# A minibinder for conjugal transfer protein TraJ

Our target was conjugal transfer protein TraJ from Enterobacteriaceae: MVIIDPIYITHLRKIFPEISEAKLEVLTLFVYGMARKNIATLKGVSVQAVSKSLRELCDIYGVSNHDGLKTIYAIRLDLHNHLDLCS

We started from this minibinder: NEEEDEFDDDEEEAAEELEAELLASLSDKERKKLKAREKYNFLKRMERLHRRRIARLARSGGSPAAIELVRRFLRRTQQSIREVEELIEELQ

Predicted complex (target, then binder):
Amino acid sequence: MVIIDPIYITHLRKIFPEISEAKLEVLTLFVYGMARKNIATLKGVSVQAVSKSLRELCDIYGVSNHDGLKTIYAIRLDLHNHLDLCS
Amino acid sequence: NEEEDEFDDDEEEAAEELEAELLASLSDKERKKLKAREKYNFLKRMERLHRRRIARLARSGGSPAAIELVRRFLRRTQQSIREVEELIEELQ
């Protein structure tokens, strides 16, 4: 089952080039407000695997907790829209 | 300095165990339906966020190209919602 539209995920990969598509899916589902257990259900993985991906994302982006990921995501989207505005 | 930080590890582990037991008790059809419902919930959140982004871009003078890109994402999200709704109906 395709979770995130391929055209949208390709756009997101330009915004978040540091991470795999699998991590980007977890990040996006989490930022959009899905609980870890629901992400796990949707992706067909354990909640432990989701939690591990979120911890790795925190390490990559230098935030101390999972809520910091929501802030980073919002900032990156805003910056990308600003650059599009200039073009 | 608040310290209402991360999830209690015991609470998270208990939730994981309950989820595993619930999934193990479901038939194949029930499992597929649960996944489809979770996808539906996510797609509805995406739809709302895309609508908000279009409105924000319009208010802030965003480029027509940026607005059209987000409108394309919205249309694709709406089509995916219809497909998941059909899947949920088929799985009843």
């Amino acid at each position: 089952m395709v979770i995130i539209d391929p055209i949208y995920i390709t756009h997101l990969r330009k915004i978040f080039p540091e991470i795999s598509e699998a991590k980007l899916e977890v990040l996006t589902l989490f930022v959009y407000g899905m609980a870890r257990k629901n992400i796990a259900t949707l992706k067909g993985v354990s909640v432990q695997a989701v939690s591990k991906s979120l911890r790795e994302l925190c390490d990559i982006y230098g935030v101390s907790n999972h809520d910091g990921l929501k802030t980073i995501y919002a900032i990156r989207l805003d910056l990308h829209n600003h650059l599009d505005l200039c073009s | 300095n608040e310290e209402e930080d991360e999830f209690d590890d015991d609470e998270e582990e208990a939730a994981e165990e309950l989820e595993a037991e619930l999934l193990a008790s479901l038939s194949d059809k029930e499992r597929k339906k649960l996944k489809a419902r979770e996808k539906y919930n996510f797609l509805k959140r995406m739809e709302r966020l895309h609508r908000r982004r279009i409105a924000r871009l319009a208010r802030s003078g965003g480029s027509p190209a940026a607005i059209e890109l987000v409108r394309r994402f919205l249309r694709r999200t709406q089509q995916s919602i219809r497909e998941v709704e059909e899947l949920i109906e088929e799985l009843q």

Every structure and every shift in binding here came from computation, not from measurement.

## Around the target's Y32 and out to the edges

With R45F, the binder was expected to bind less tightly. In the binder's helix 2, R45 had hydrogen-bonded to the backbone of the target's Y32 and rested against G33. A phenylalanine side chain cannot donate that bond, which may be why this mutant could not be placed reliably.

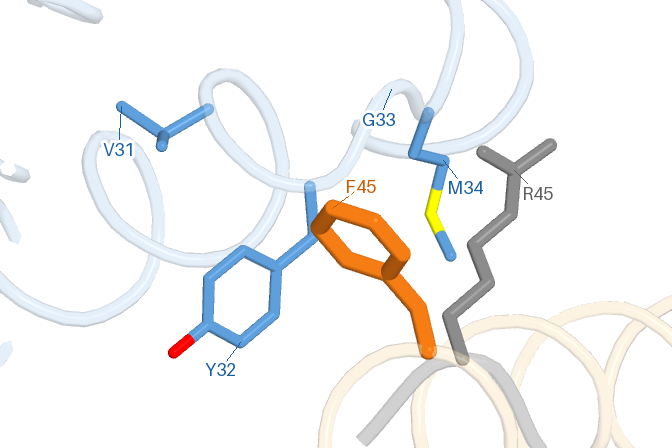
R45F beside the target's Y32, G33 and M34, with the old side chain in gray, the new one in orange and target residues in blue. Only one of the repeated predictions is pictured each time, with dashes for its possible hydrogen bonds; the text counts only contacts that most of the models share.

Once F42L was introduced, the predicted interaction weakened. F42, also in helix 2, had nestled among the target's I4, T28, L29, Y32 and M34. Leucine is hydrophobic too, but it is smaller and lacks the flat ring, so it probably filled this patch less well. The mutant's position on the target was uncertain.

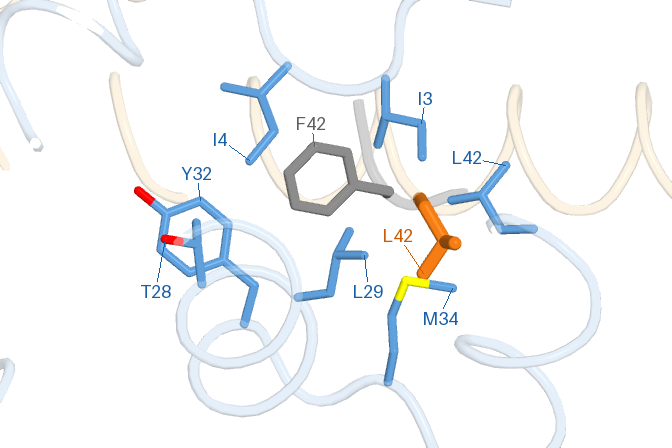
F42L laid onto the earlier design's pose, among the target's I4, T28, L29, Y32 and M34.

For S63E, we computed weaker binding. S63 sat in a binder loop and only grazed the target's L85, and the mutant had no dependable pose. A new negative charge near the target's D84 might have been unwelcome, but so faint a contact explains little.

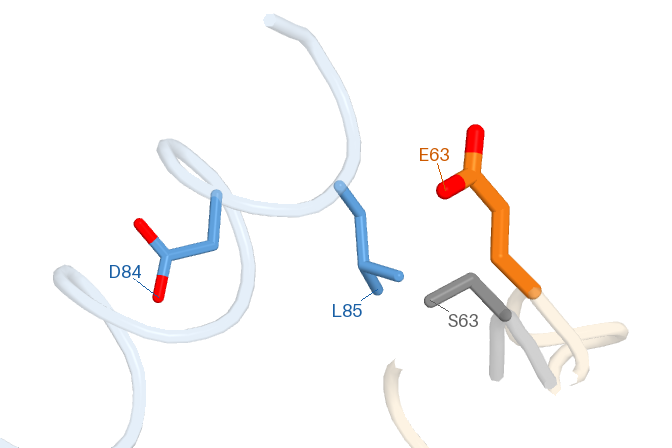
S63E near the target's D84 and L85.

E16F left predicted binding about level with the working design, our best so far. In helix 1, E16 had touched the target's V47 and Q48 and hydrogen-bonded to Q48. The phenylalanine kept only V47. Either the bond was worth little or the ring made up for it, and we kept the glutamate.

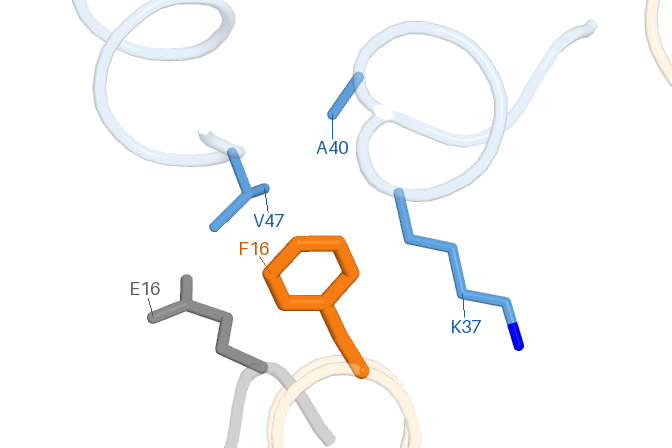
E16F near the target's K37, A40 and V47, with the old binder laid onto the new pose.

With R45G, modelled binding came out weaker than for the working design. Glycine left no side chain to reach the target's Y32 and G33, and no trustworthy pose emerged. So both a bulky ring and a bare backbone had fallen short of arginine, suggesting that its long, polar side chain suited this spot.

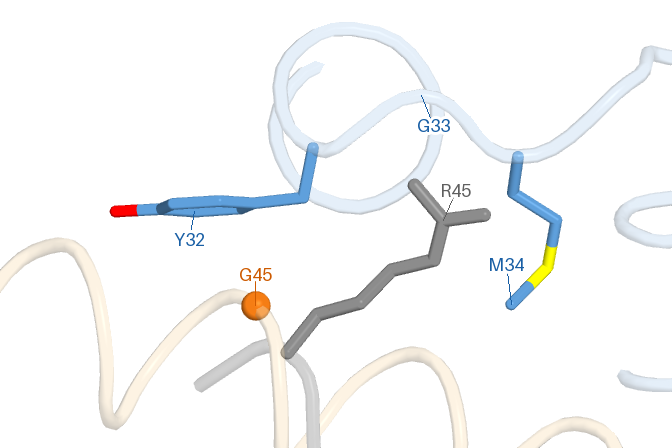
R45G next to the target's Y32, G33 and M34.

With L49F, the binder was expected to bind more tightly. L49, in helix 2, had leaned on the target's Y32, and the phenylalanine kept that contact while also reaching L77. It is tempting to credit the wider hydrophobic contact, though one comparison cannot establish a cause. This mutant became the working design.

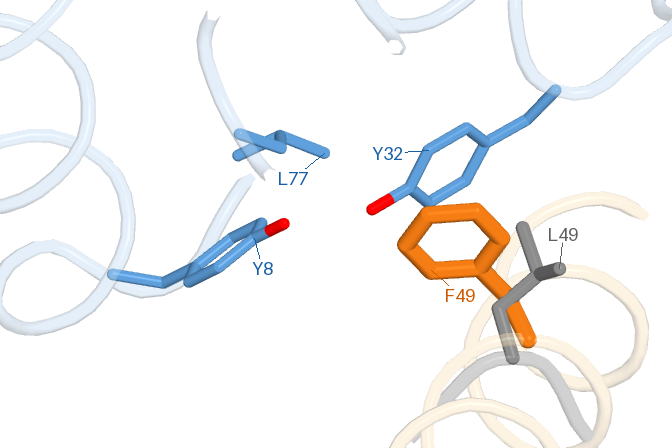
L49F with the target's Y8, Y32 and L77.

## The target's N-terminal stretch

Once R76F was introduced, the predicted interaction weakened sharply. From the binder's helix 3, R76 had lain against the target's D5 and I7 and formed a salt bridge with D5. Phenylalanine offers an aspartate no countercharge, and the mutant could not be positioned with confidence.

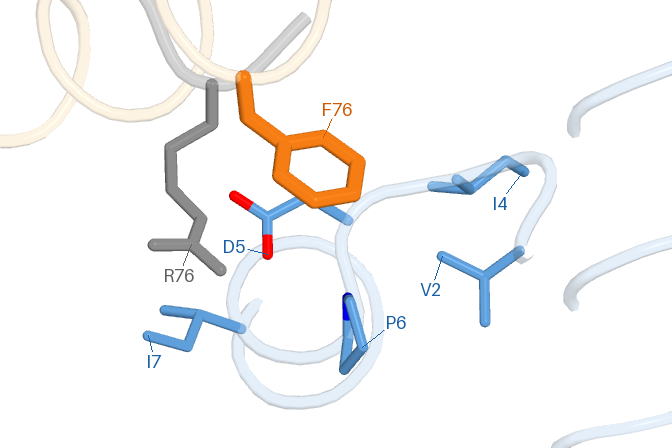
R76F by the target's D5, P6 and I7.

For R76H, we computed weaker binding, though the drop was less severe. Histidine still touched the target's I7 but lost D5, salt bridge included. It is shorter than arginine and mostly uncharged at neutral pH. Taken together, the two mutants suggested that this position needed a positive charge able to reach D5.

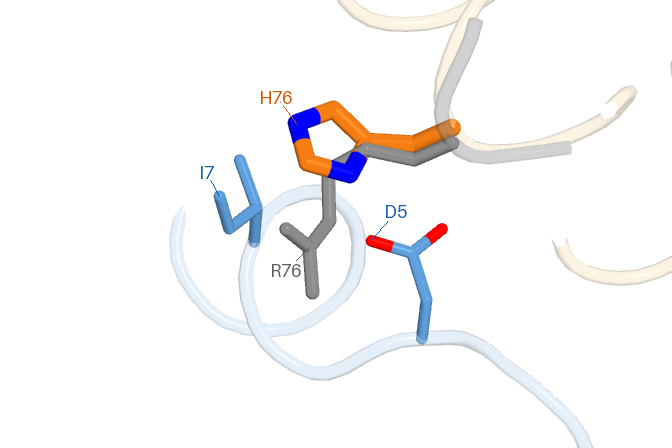
R76H with the target's D5 and I7.

K39E sent predicted binding far below that of the working design. K39, in helix 2, had run alongside the target's M1 and I3 and hydrogen-bonded to the backbone of V2. Glutamate is shorter, oppositely charged and unable to donate a bond to a backbone carbonyl. Any of those could have mattered, and the mutant's placement was unresolved.

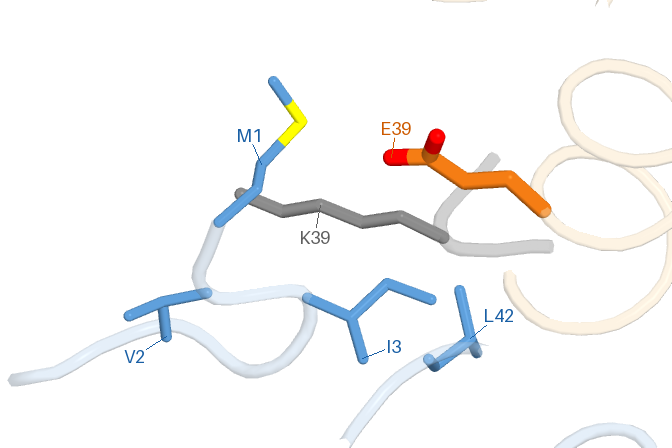
K39E near the target's M1, V2 and I3.

With F73A, modelled binding came out much weaker than for the working design. The ring of F73, in helix 3, had sat against the target's I7, Y8 and H11. Alanine's methyl group could hardly cover that surface, so the change probably removed a hydrophobic anchor. We obtained no reliable pose.

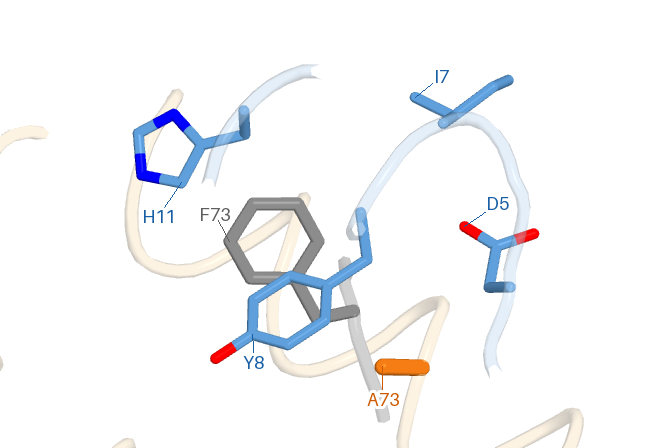
F73A facing the target's I7, Y8 and H11.

## Helix 2 and the binder's N-terminal region

With F49G, the binder was expected to bind more tightly. Now, F49 had touched the target's Y32 and L77, whereas glycine merely brushed Y32. Phenylalanine had beaten leucine, and glycine had beaten phenylalanine, so neither size nor hydrophobic contact accounts for the order. The contacts leave this gain unexplained. We carried G49 forward in the working design.

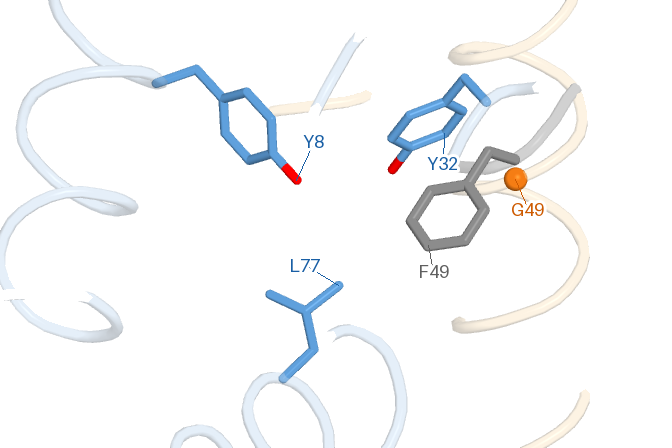
F49G with the target's Y8, Y32 and L77.

Once E2Y was introduced, the predicted interaction persisted essentially unaltered. Position 2 lay in a loop at the binder's N-terminus, and neither glutamate nor tyrosine made lasting contact with the target. The ring apparently found nothing to hold, and E2 stayed.

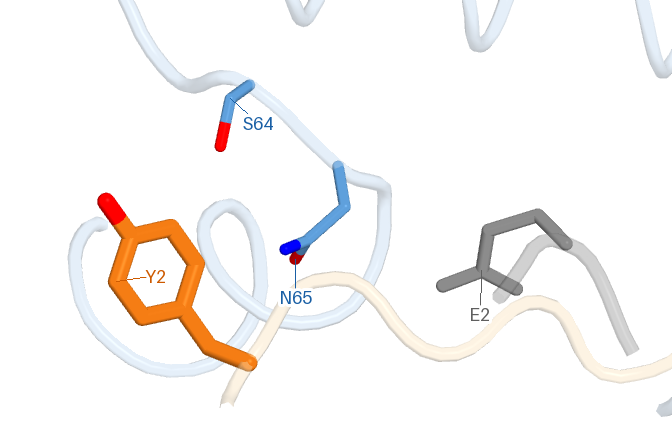
E2Y with the target's S64 and N65, the old binder laid onto the new pose.

For R53H, we computed roughly unchanged binding. In helix 2 of the working design, R53 had touched the target's L77 and hydrogen-bonded to N81. Histidine kept the L77 contact and gave up the bond, which therefore seemed to contribute little. We retained the arginine.

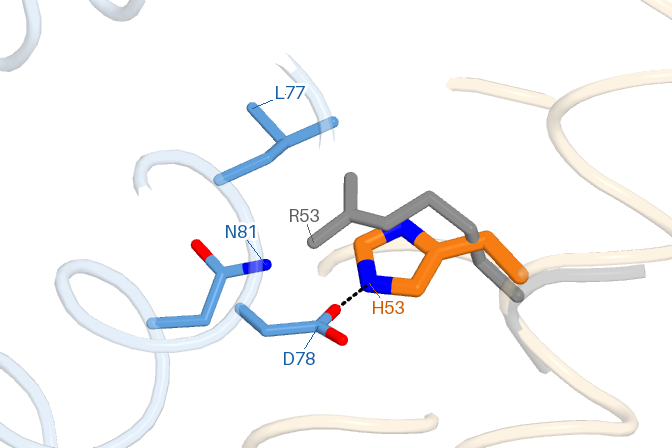
R53H near the target's L77, D78 and N81.

E2H left predicted binding about flat against the working design. Like glutamate and tyrosine, histidine had no persistent partner on the target. That fitted a position lying outside the interface, and the change was not kept.

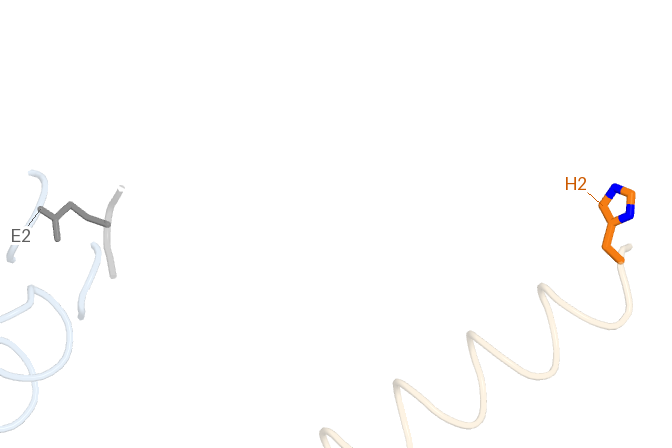
E2H with the old binder laid onto the new pose and no target residue close enough to draw.

With E38I, modelled binding came out stronger than for the working design. E38, in helix 2, had lain against the target's M34, N38 and L42 with no salt bridge. Isoleucine kept N38 and L42 and exchanged M34 for T41. A branched hydrophobic side chain plausibly suited this uncharged surface better than a carboxylate, which is costly to shield from water. I38 joined the working design.

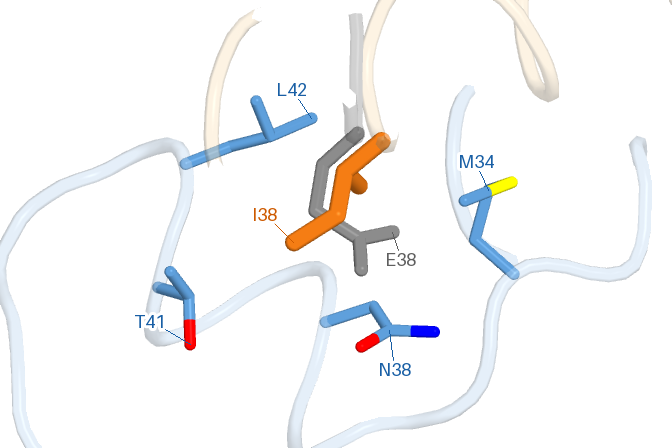
E38I among the target's M34, N38, T41 and L42.

With A20Q, the binder was expected to bind about as tightly as before. A20, in helix 1, had made no consistent contact, and glutamine just skimmed the target's S46. Elsewhere, the binder's E12 lost its salt bridge with the target's R36. Those differences may have offset each other or both been minor, and we kept the alanine.

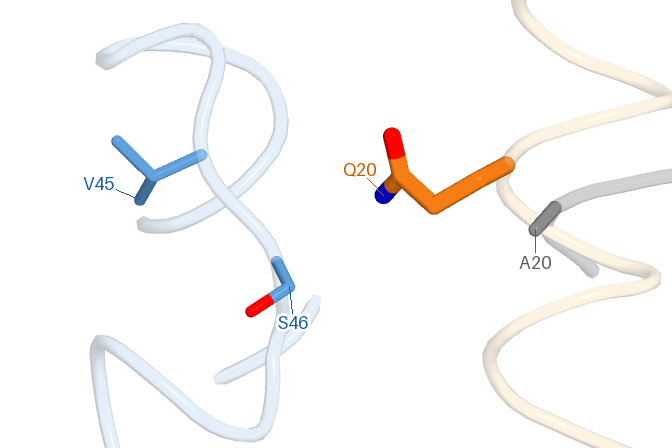
A20Q near the target's V45 and S46.

## The interface as a whole

The best design overall carried E38I/L49G, with position 49 having passed through phenylalanine. It was predicted to bind far better than the starting design, and its interface was modelled with confidence.

Its sequence was: NEEEDEFDDDEEEAAEELEAELLASLSDKERKKLKARIKYNFLKRMERGHRRRIARLARSGGSPAAIELVRRFLRRTQQSIREVEELIEELQ

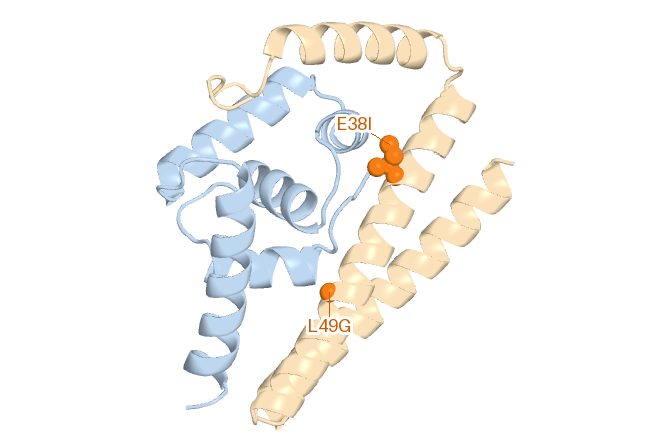
The whole final complex, with the target in pale blue, the binder in pale orange and the side chains that differ from the start as orange spheres.

So what did TraJ want from a binder? The predictions favored aromatic rings at binder positions 42 and 73, with F42 in the patch around the target's L29, Y32 and M34, and F73 against I7, Y8 and H11. They favored long, positively charged side chains at three places: R76 paired with the target's D5, K39 at the backbone of V2, and R45 beside Y32 and G33. At position 38, they preferred hydrophobic isoleucine to glutamate against the target's T41 and L42. At 49, glycine did best of the residues tried, for reasons the contacts did not reveal.

Binder positions 2, 16, 20 and 53 tolerated the changes we tried, without gain. The final model also placed the binder's M46 and H50 against the target's Y8, and paired the binder's E12, E19 and R56 with the target's R36, K37 and D78, though no mutant tested those positions. The predictions argued against shrinking either aromatic anchor, replacing R45 or R76 with an uncharged residue, and putting glutamate at position 39 or 63.